# Mutating a nanobody against a GNAT family N-acetyltransferase

Our target was a GNAT family N-acetyltransferase from Bacillales.

Target sequence: MLSYEQRTELWKKNISDTTNYVLVVENEQEEIIGFATGGTRKTNSVVNSTDLTSIYLLEEYHGKGIGKQLLKEIFTYFNQKGYEKVFVEVLAENKTRYFYEYYGAQYINNIEIKIGGKIVEELIYVWNDIDKLIEKIK

Starting nanobody, numbered sequentially along the chain: QVQLVESGGGLVQAGGSLRLSCAASGSISGAIFLGWYRQAPGKQRELVAAIFGGVITYYADSVKGRFTLSRDNAKNTVYLQMNSLKPEDTAVYYCNVGMGRSYWGQGTQVTVSS

Predicted structure:
Amino acid sequence: MLSYEQRTELWKKNISDTTNYVLVVENEQEEIIGFATGGTRKTNSVVNSTDLTSIYLLEEYHGKGIGKQLLKEIFTYFNQKGYEKVFVEVLAENKTRYFYEYYGAQYINNIEIKIGGKIVEELIYVWNDIDKLIEKIK
Amino acid sequence: QVQLVESGGGLVQAGGSLRLSCAASGSISGAIFLGWYRQAPGKQRELVAAIFGGVITYYADSVKGRFTLSRDNAKNTVYLQMNSLKPEDTAVYYCNVGMGRSYWGQGTQVTVSS
């Protein structure tokens, strides 16, 4: 069993014309096992807020608490940047929405979008006070 | 199981270019990340370039502006275009793909002479 507490490595990247942030998690062999990304979407006009744009973890590392620590660490980064609120958009069929809800994301709205000729529902959530989330996750 | 085979390494003079290829034995369209690591003799392995979530591309500061990561989904291949090569780029380069689990190639040697 690999423990993420032994190694977490932060990569800060400014891709040419963006302010996107990428946090990467590595195992003891310095191999990437997951990541989270953030950056303020153009559709987000809320002051002092940003967006969690992705969170991924290789399947063999699920169920070990790594996902919640990854969430805590990217939110800690957002907090250090002065953000107070974080939005996330997720397809209704994506089970990751339950992970967000469990860690205090509040549902705001939904939209229907067309992907490959199929209409799917996208949900919008917010964490209104990221300090509270950071305190909650040990 | 996905197998990865790197090619395109070799000896090149400083200032030259090489294009590394990583051919996958199966589809990599579902990959969480794709990228290249390198390891020089006596040094720790380092991430050189990666695509996260199919959208966000990362480059190490030491290669930014000189290296370009790309992919061809139809050929299940990942590329690393390396321009303006320096002796410090000398290393074994490894392809890495994350898709359920992590897959690695055997590596290809790049040697940059002055």

Every structure and outcome here was predicted by computer, and none was tested at the bench.

## Round 1: Tyr58Asp

Let's begin in the binder's CDR2, where Tyr58 rested against target Trp11. The mutation turned it into aspartate.

Predicted binding was weaker, so the starting design remained our baseline, the best design so far. No reliable bound arrangement emerged, but a plausible reading is that a carboxylate, which is costly to strip of water, suited this partly hydrophobic spot poorly.

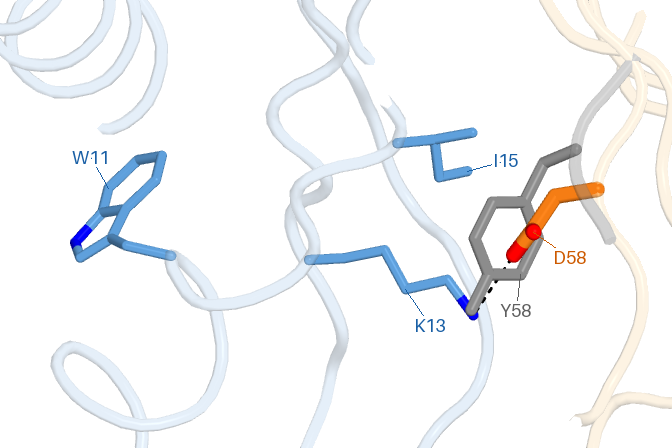
Tyr58Asp near target Trp11, Lys13 and Ile15, with the old side chain gray, the new one orange and target residues blue. Dashes in these pictures mark polar contacts in a single prediction; the discussion ignores those that don't recur across predictions.

## Round 2: Gly98Arg

Now to CDR3. Binder Gly98, which only grazed target Leu58, became a long, positively charged arginine.

This variant was expected to be a much weaker binder and was dropped. Its position on the target was uncertain, so we can only infer that the charge was unwelcome beside a nonpolar leucine.

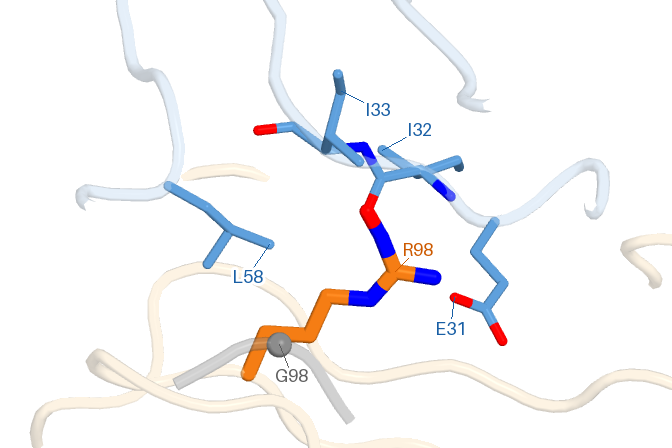
Gly98Arg with target Glu31, Ile32, Ile33 and Leu58.

## Round 3: Gly100Val/Arg101Pro

Farther along that loop, binder Gly100 formed a backbone-to-backbone hydrogen bond with target Glu59, while Arg101 brushed target Leu58 and Glu60. They became valine and proline, respectively.

The pair weakened predicted binding, and the baseline stood. There were no trustworthy new contacts to inspect. Branched valine and cyclic proline both restrict the backbone and may have bent the loop unfavorably, though we cannot separate their effects.

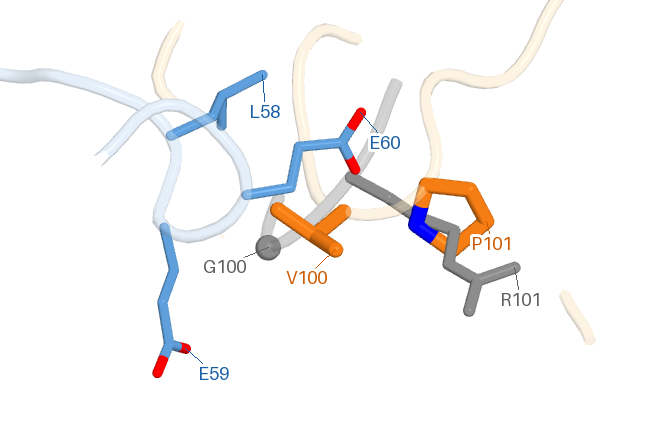
Gly100Val/Arg101Pro beside target Leu58, Glu59 and Glu60.

## Round 4: Phe33Val/Thr57Trp

Here one side chain shrank and another grew. Phe33 in CDR1, which lay against target Ile32, Phe35 and Leu58, became valine. Thr57 in CDR2, which scarcely reached target Ile15, became tryptophan.

Predicted binding was far weaker, and neither mutation was kept. The binder could not be placed with confidence. Valine may have been too short to cover the hydrophobic patch under the ring, although the bulky tryptophan could also have interfered.

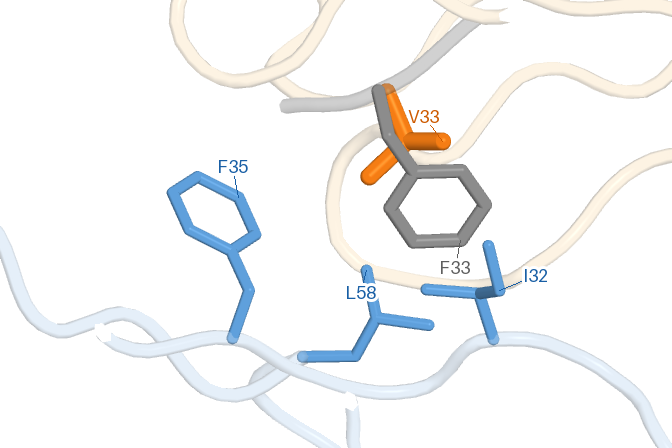
Phe33Val with target Ile32, Phe35 and Leu58.

## Round 5: Tyr58Val/Met99Leu

This round replaced binder Tyr58, the partner of target Trp11, with valine. It also put leucine in place of CDR3's Met99, which lightly touched target Leu58.

Predicted binding was about the same, so the baseline stayed. Val58 settled against target Ile15, and Leu99 remained as peripheral as the methionine had been. Apparently position 58 could manage without an aromatic ring, perhaps by trading one hydrophobic contact for another.

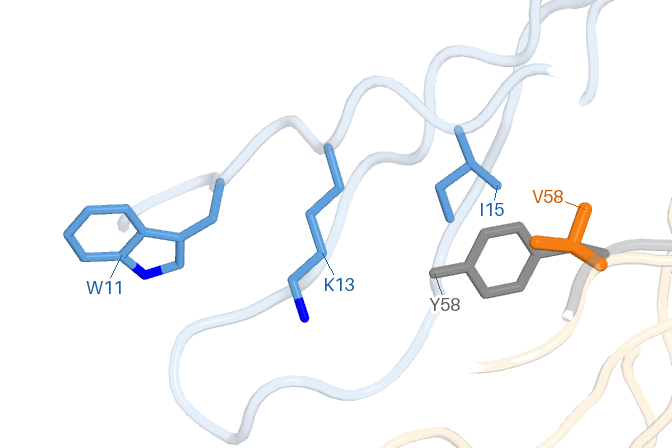
Tyr58Val near target Trp11, Lys13 and Ile15.

## Round 6: Gly100Trp

What about going from the smallest residue to the largest? Binder Gly100, hydrogen-bonded to the backbone of target Glu59, became tryptophan.

The result was expected to bind about as well as the baseline and was not adopted. Trp100 made backbone hydrogen bonds with target Glu59 and Glu60, and binder Arg101 came to rest on that same Glu60.

The framework, however, lost Tyr37's hydrogen bond to the backbone of target Ile32, Leu47's packing against that residue, and Arg45's salt bridge with target Glu31. The gains and losses may simply have cancelled.

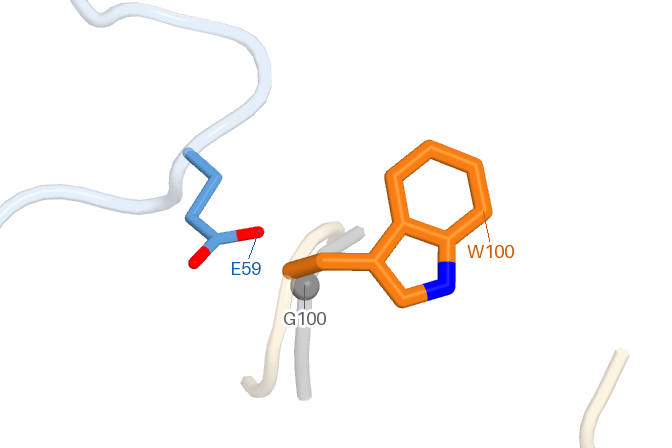
Gly100Trp beside target Glu59.

## Round 7: Phe52Pro/Thr57Asp

Back in CDR2, Phe52 sat against a hydrophobic cluster of target Val22, Val24, Ile32 and Phe35, mostly on strands. It became proline, while binder Thr57, at the fringe of target Ile15, became aspartate.

The baseline held, because predicted binding was much weaker. No dependable complex was obtained. Removing the ring probably left the cluster poorly covered, and the constrained backbone or the new charge could have added to the cost.

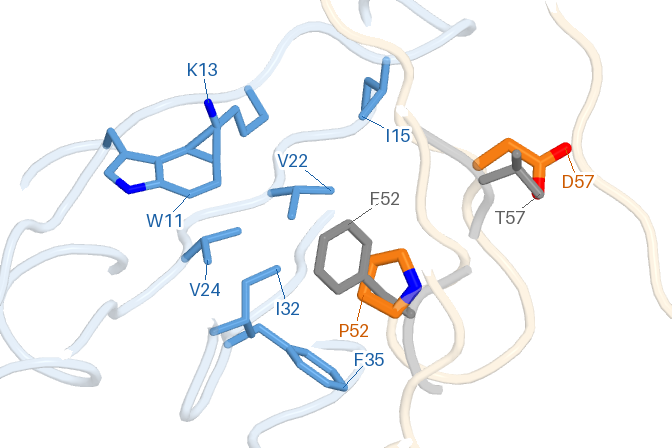
Phe52Pro/Thr57Asp with target residues including Ile15, Val22, Val24, Ile32 and Phe35.

## Round 8: Phe52Ala/Tyr58Arg

Next, binder Phe52 was cut back to alanine over that same cluster, and Tyr58, against target Trp11, became arginine.

This design was expected to be a weaker binder and was set aside. Its contacts were unresolved. A methyl group buries much less surface than a phenyl ring, and arginine may have been uncomfortable near target Lys13, so either mutation could have contributed.

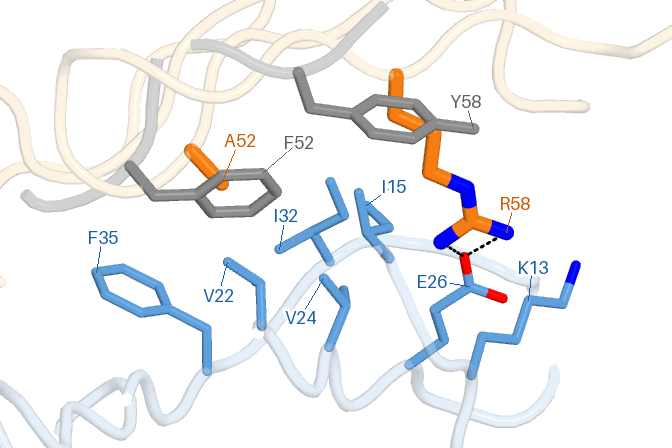
Phe52Ala/Tyr58Arg with target residues including Lys13, Ile15, Val22, Val24 and Phe35.

## Round 9: Tyr58Phe/Gly98Arg

Binder Tyr58 now lost only its hydroxyl, keeping the ring that had met target Trp11. Alongside it, Gly98, just within reach of target Leu58, again became arginine.

Predicted binding came out weaker, leaving the baseline unchanged, and the binding geometry was again uncertain. Arginine was the likely liability, given round 2. The setback was smaller than with arginine alone, so phenylalanine may have softened it, but we have no contacts to say how.

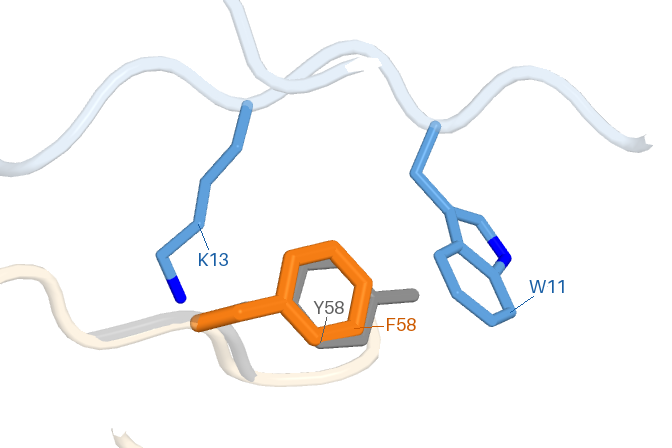
Tyr58Phe near target Trp11 and Lys13, with the variant superimposed on the baseline's pose.

## Round 10: Phe52Trp/Ile56Tyr

Both mutations here added bulk to CDR2. Phe52, on the target's hydrophobic cluster, became tryptophan, and Ile56, which contacted target Ile15 and Thr37, became tyrosine.

Together they made predicted binding far weaker and were discarded. No convincing fit emerged. The target's strands may have left too little room for larger rings, though we cannot tell which position mattered more.

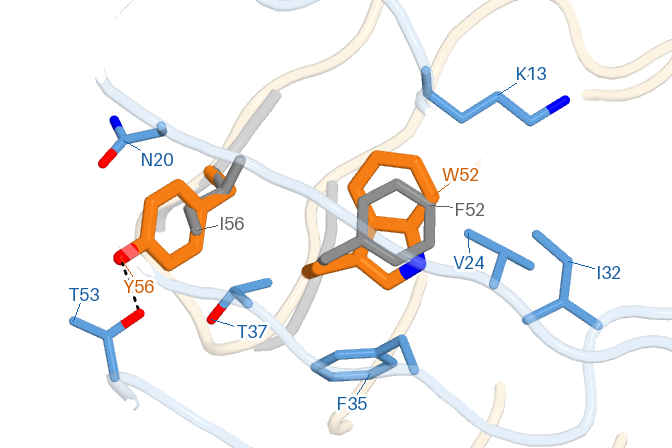
Phe52Trp/Ile56Tyr with target residues including Asn20, Val24, Ile32, Phe35 and Thr37.

## Round 11: Ser102Glu

Consider Ser102 in CDR3, which made only glancing contact with target Leu58 and Glu60. It became glutamate.

We were left with a design expected to be a much weaker binder, and the baseline remained. Without a reliable placement, the cause was unclear. Repulsion from target Glu31 or Glu60 was one possibility, and crowding by the longer side chain was another.

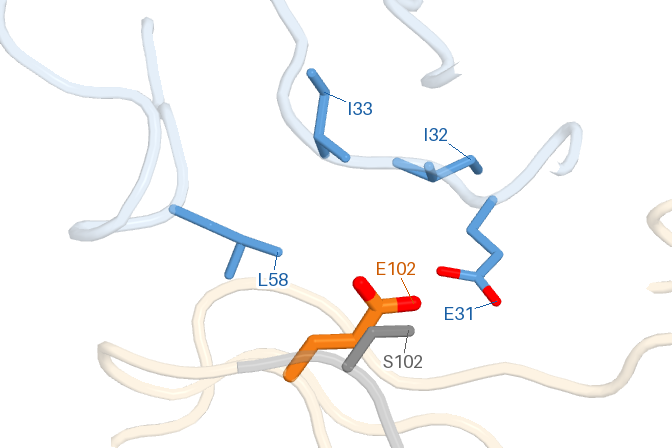
Ser102Glu near target Glu31, Ile32, Ile33 and Leu58.

## Round 12: Phe33Met/Phe52Asn

Binder Phe33 and Phe52 shared target Ile32 and Phe35, with the former also reaching target Leu58 and the latter Val22 and Val24. They became flexible methionine and polar asparagine, respectively.

Predicted binding was much weaker, and the pair went no further. The complex was too uncertain to interpret, but losing both rings plausibly dismantled the hydrophobic center of the interface.

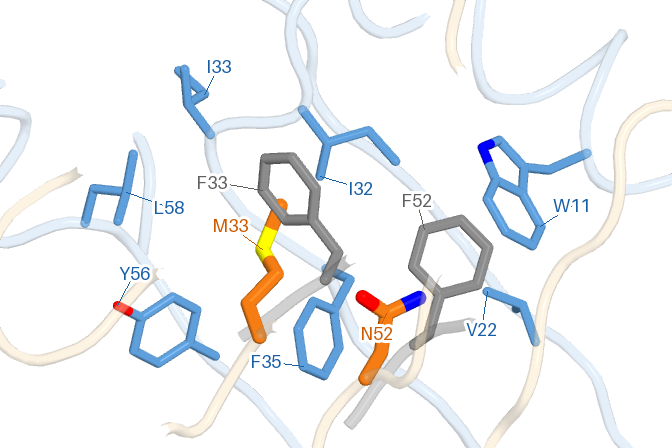
Phe33Met/Phe52Asn with target residues including Val22, Ile32, Phe35, Tyr56 and Leu58.

## Round 13: Ser102Lys

What about a positive charge at binder position 102? The serine that skimmed target Leu58 and Glu60 became lysine.

This too was expected to be a far weaker binder, and serine stayed. The variant had no well-defined position on the target. Notice that opposite charges both fared badly, which argues against repulsion as the whole story. More likely, this spot had little tolerance for a long, charged side chain.

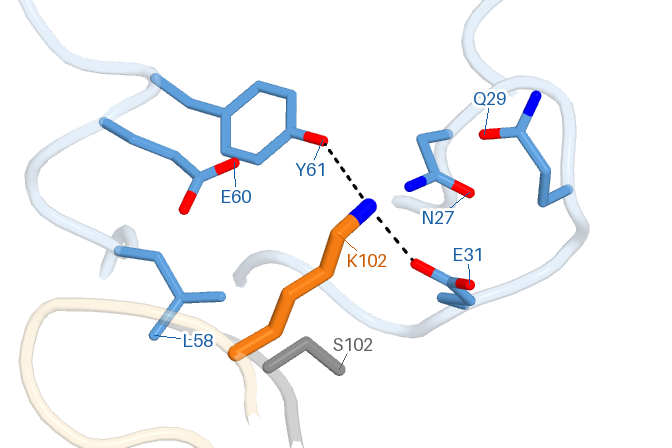
Ser102Lys with target residues including Glu31, Leu58, Glu60 and Tyr61.

## Round 14: Phe52Asn

This time binder Phe52 changed alone, with asparagine replacing the ring that covered target Val22, Val24, Ile32 and Phe35.

Much weaker predicted binding followed, so the baseline kept its phenylalanine. Although the new contacts could not be established, this round isolated position 52. A small amide that prefers hydrogen bonds was probably a poor match for those nonpolar side chains.

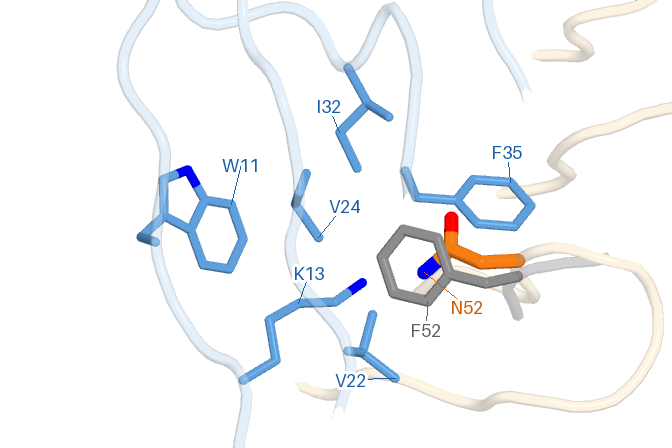
Phe52Asn with target residues including Val22, Val24, Ile32 and Phe35.

## Round 15: Ile32Asn

Now take the binder's own Ile32, in CDR1, which leaned on target Phe35, Tyr56 and Leu58. It also became asparagine.

Predicted binding was stronger, and this design became the baseline. Asn32 still lay against target Phe35 and Tyr56 but no longer against Leu58. Those contacts do not explain the gain. Perhaps a polar residue suited the edge of the patch, or let the loop settle differently.

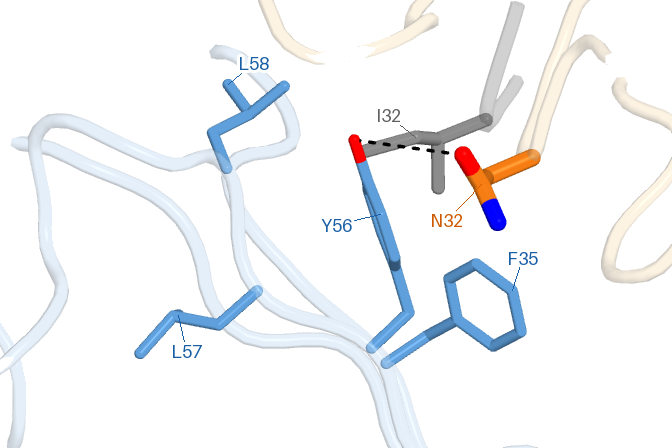
Ile32Asn beside target Phe35, Tyr56, Leu57 and Leu58.

## Round 16: Asn32Ala/Phe33Val

In the new baseline, binder Asn32 touched target Phe35 and Tyr56, while Phe33 spanned target Ile32, Phe35, Tyr56 and Leu58. They became alanine and valine, respectively.

The variant was expected to be a much weaker binder and was not carried forward. Ala32 kept the asparagine's partners, but Val33 reached only target Phe35. That points toward the missing ring as the main cost, although neither mutation was tested alone.

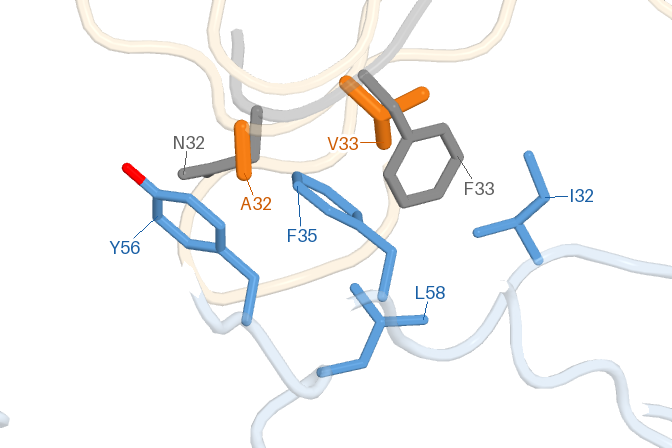
Asn32Ala/Phe33Val with target Ile32, Phe35, Tyr56 and Leu58.

## Round 17: Tyr58Leu/Gly98Met

Binder Tyr58, which in this baseline rested on target Ile15, became leucine. Binder Gly98, hardly touching target Tyr56 and Leu58, became methionine.

The pair gave stronger predicted binding, and both joined Ile32Asn in the baseline. The binder's Leu58 nestled against target Lys13, Ile15 and Val22, while Met98 reached target Ile32, Tyr56 and Leu58. Meanwhile, binder Asn32 lost its packing against target Phe35, and Phe33 gave up target Tyr56 and Leu58.

Flexible, uncharged methionine seemed to take over part of the hydrophobic surface from CDR1, at a position where arginine had fared poorly. Leucine also broadened its position's contacts, so we cannot credit either alone.

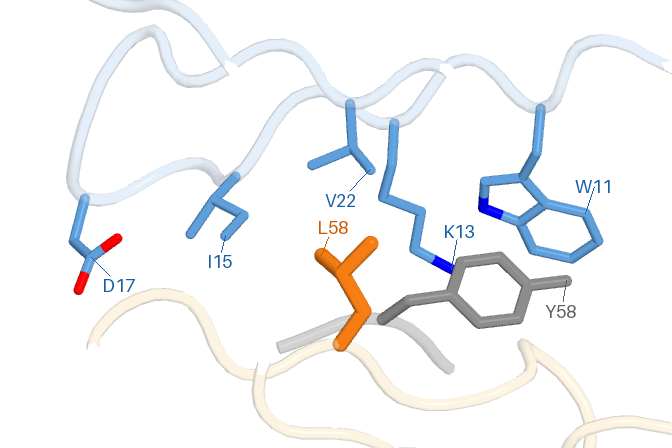
Tyr58Leu near target Trp11, Lys13, Ile15, Asp17 and Val22.

## Round 18: Phe33Val/Leu58Ala

Binder Phe33, now contacting target Ile32 and Phe35, became valine. The binder's Leu58, against target Lys13, Ile15 and Val22, became alanine.

Predicted binding was weaker, and the baseline was retained. Val33 kept only target Phe35, and Ala58 met target Trp11 in place of the leucine's partners. Binder Asn32 regained target Phe35, and Leu47 picked up target Ile32.

Elsewhere, binder Ile56 lost target Asn20, Ser102 lost target Leu58, and Gly100 lost its backbone hydrogen bond with target Glu59. Shortening both side chains probably shifted how the whole nanobody sat.

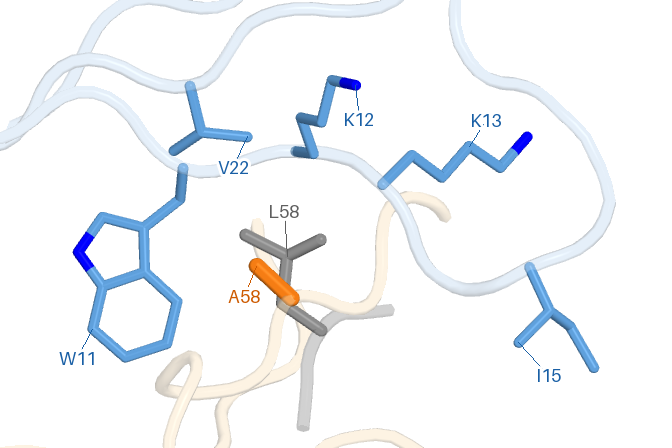
Leu58Ala near target Trp11, Lys12, Lys13, Ile15 and Val22.

## Ile32Asn/Tyr58Leu/Gly98Met

The best design overall came from round 17. It was expected to be a far stronger binder than the starting nanobody, though confidence in its modelled interface was only moderate.

Final sequence: QVQLVESGGGLVQAGGSLRLSCAASGSISGANFLGWYRQAPGKQRELVAAIFGGVITLYADSVKGRFTLSRDNAKNTVYLQMNSLKPEDTAVYYCNVMMGRSYWGQGTQVTVSS

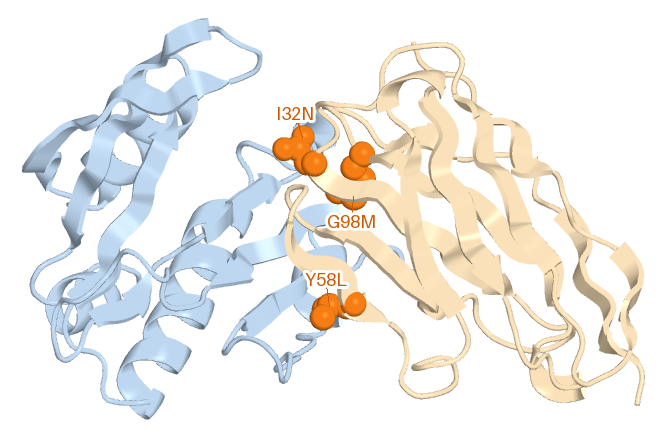
The final complex, with the target pale blue, the binder pale orange and the side chains from Ile32Asn/Tyr58Leu/Gly98Met as orange spheres.

So what did this target want? Above all, the predictions favored well-fitted hydrophobic side chains. Binder Phe33 and Phe52 covered target Ile32 and Phe35, with Phe52 extending to target Val22 and Val24, and binder Ile56 met target Asn20, Val22 and Thr37. Leucine at binder position 58 and methionine at 98, favored as a pair, widened that coverage. At binder position 32, beside target Tyr56, polar asparagine was preferred to isoleucine.

Around that center, binder Gly100 used its backbone to hydrogen-bond with target Tyr56 and Glu59, and little Ser102 fitted against target Leu58. The framework took part too: Tyr37 hydrogen-bonded to the backbone of target Ile32, Arg45 formed a salt bridge with target Glu31, and Gln44 and Trp104 lay against target Glu30 and Glu31, respectively. Binder Lys64 sat near the like charge of target Lys13, a possible liability that went untested.

The predictions argued against aspartate at binder position 58, arginine at 98, long charged residues at 102 and asparagine at 52, and less directly against stiffening positions 100 and 101 together. Every variant that replaced Phe33 or Phe52 had weaker predicted binding, usually with another mutation alongside, so they favored keeping both rings and adding uncharged packing around them.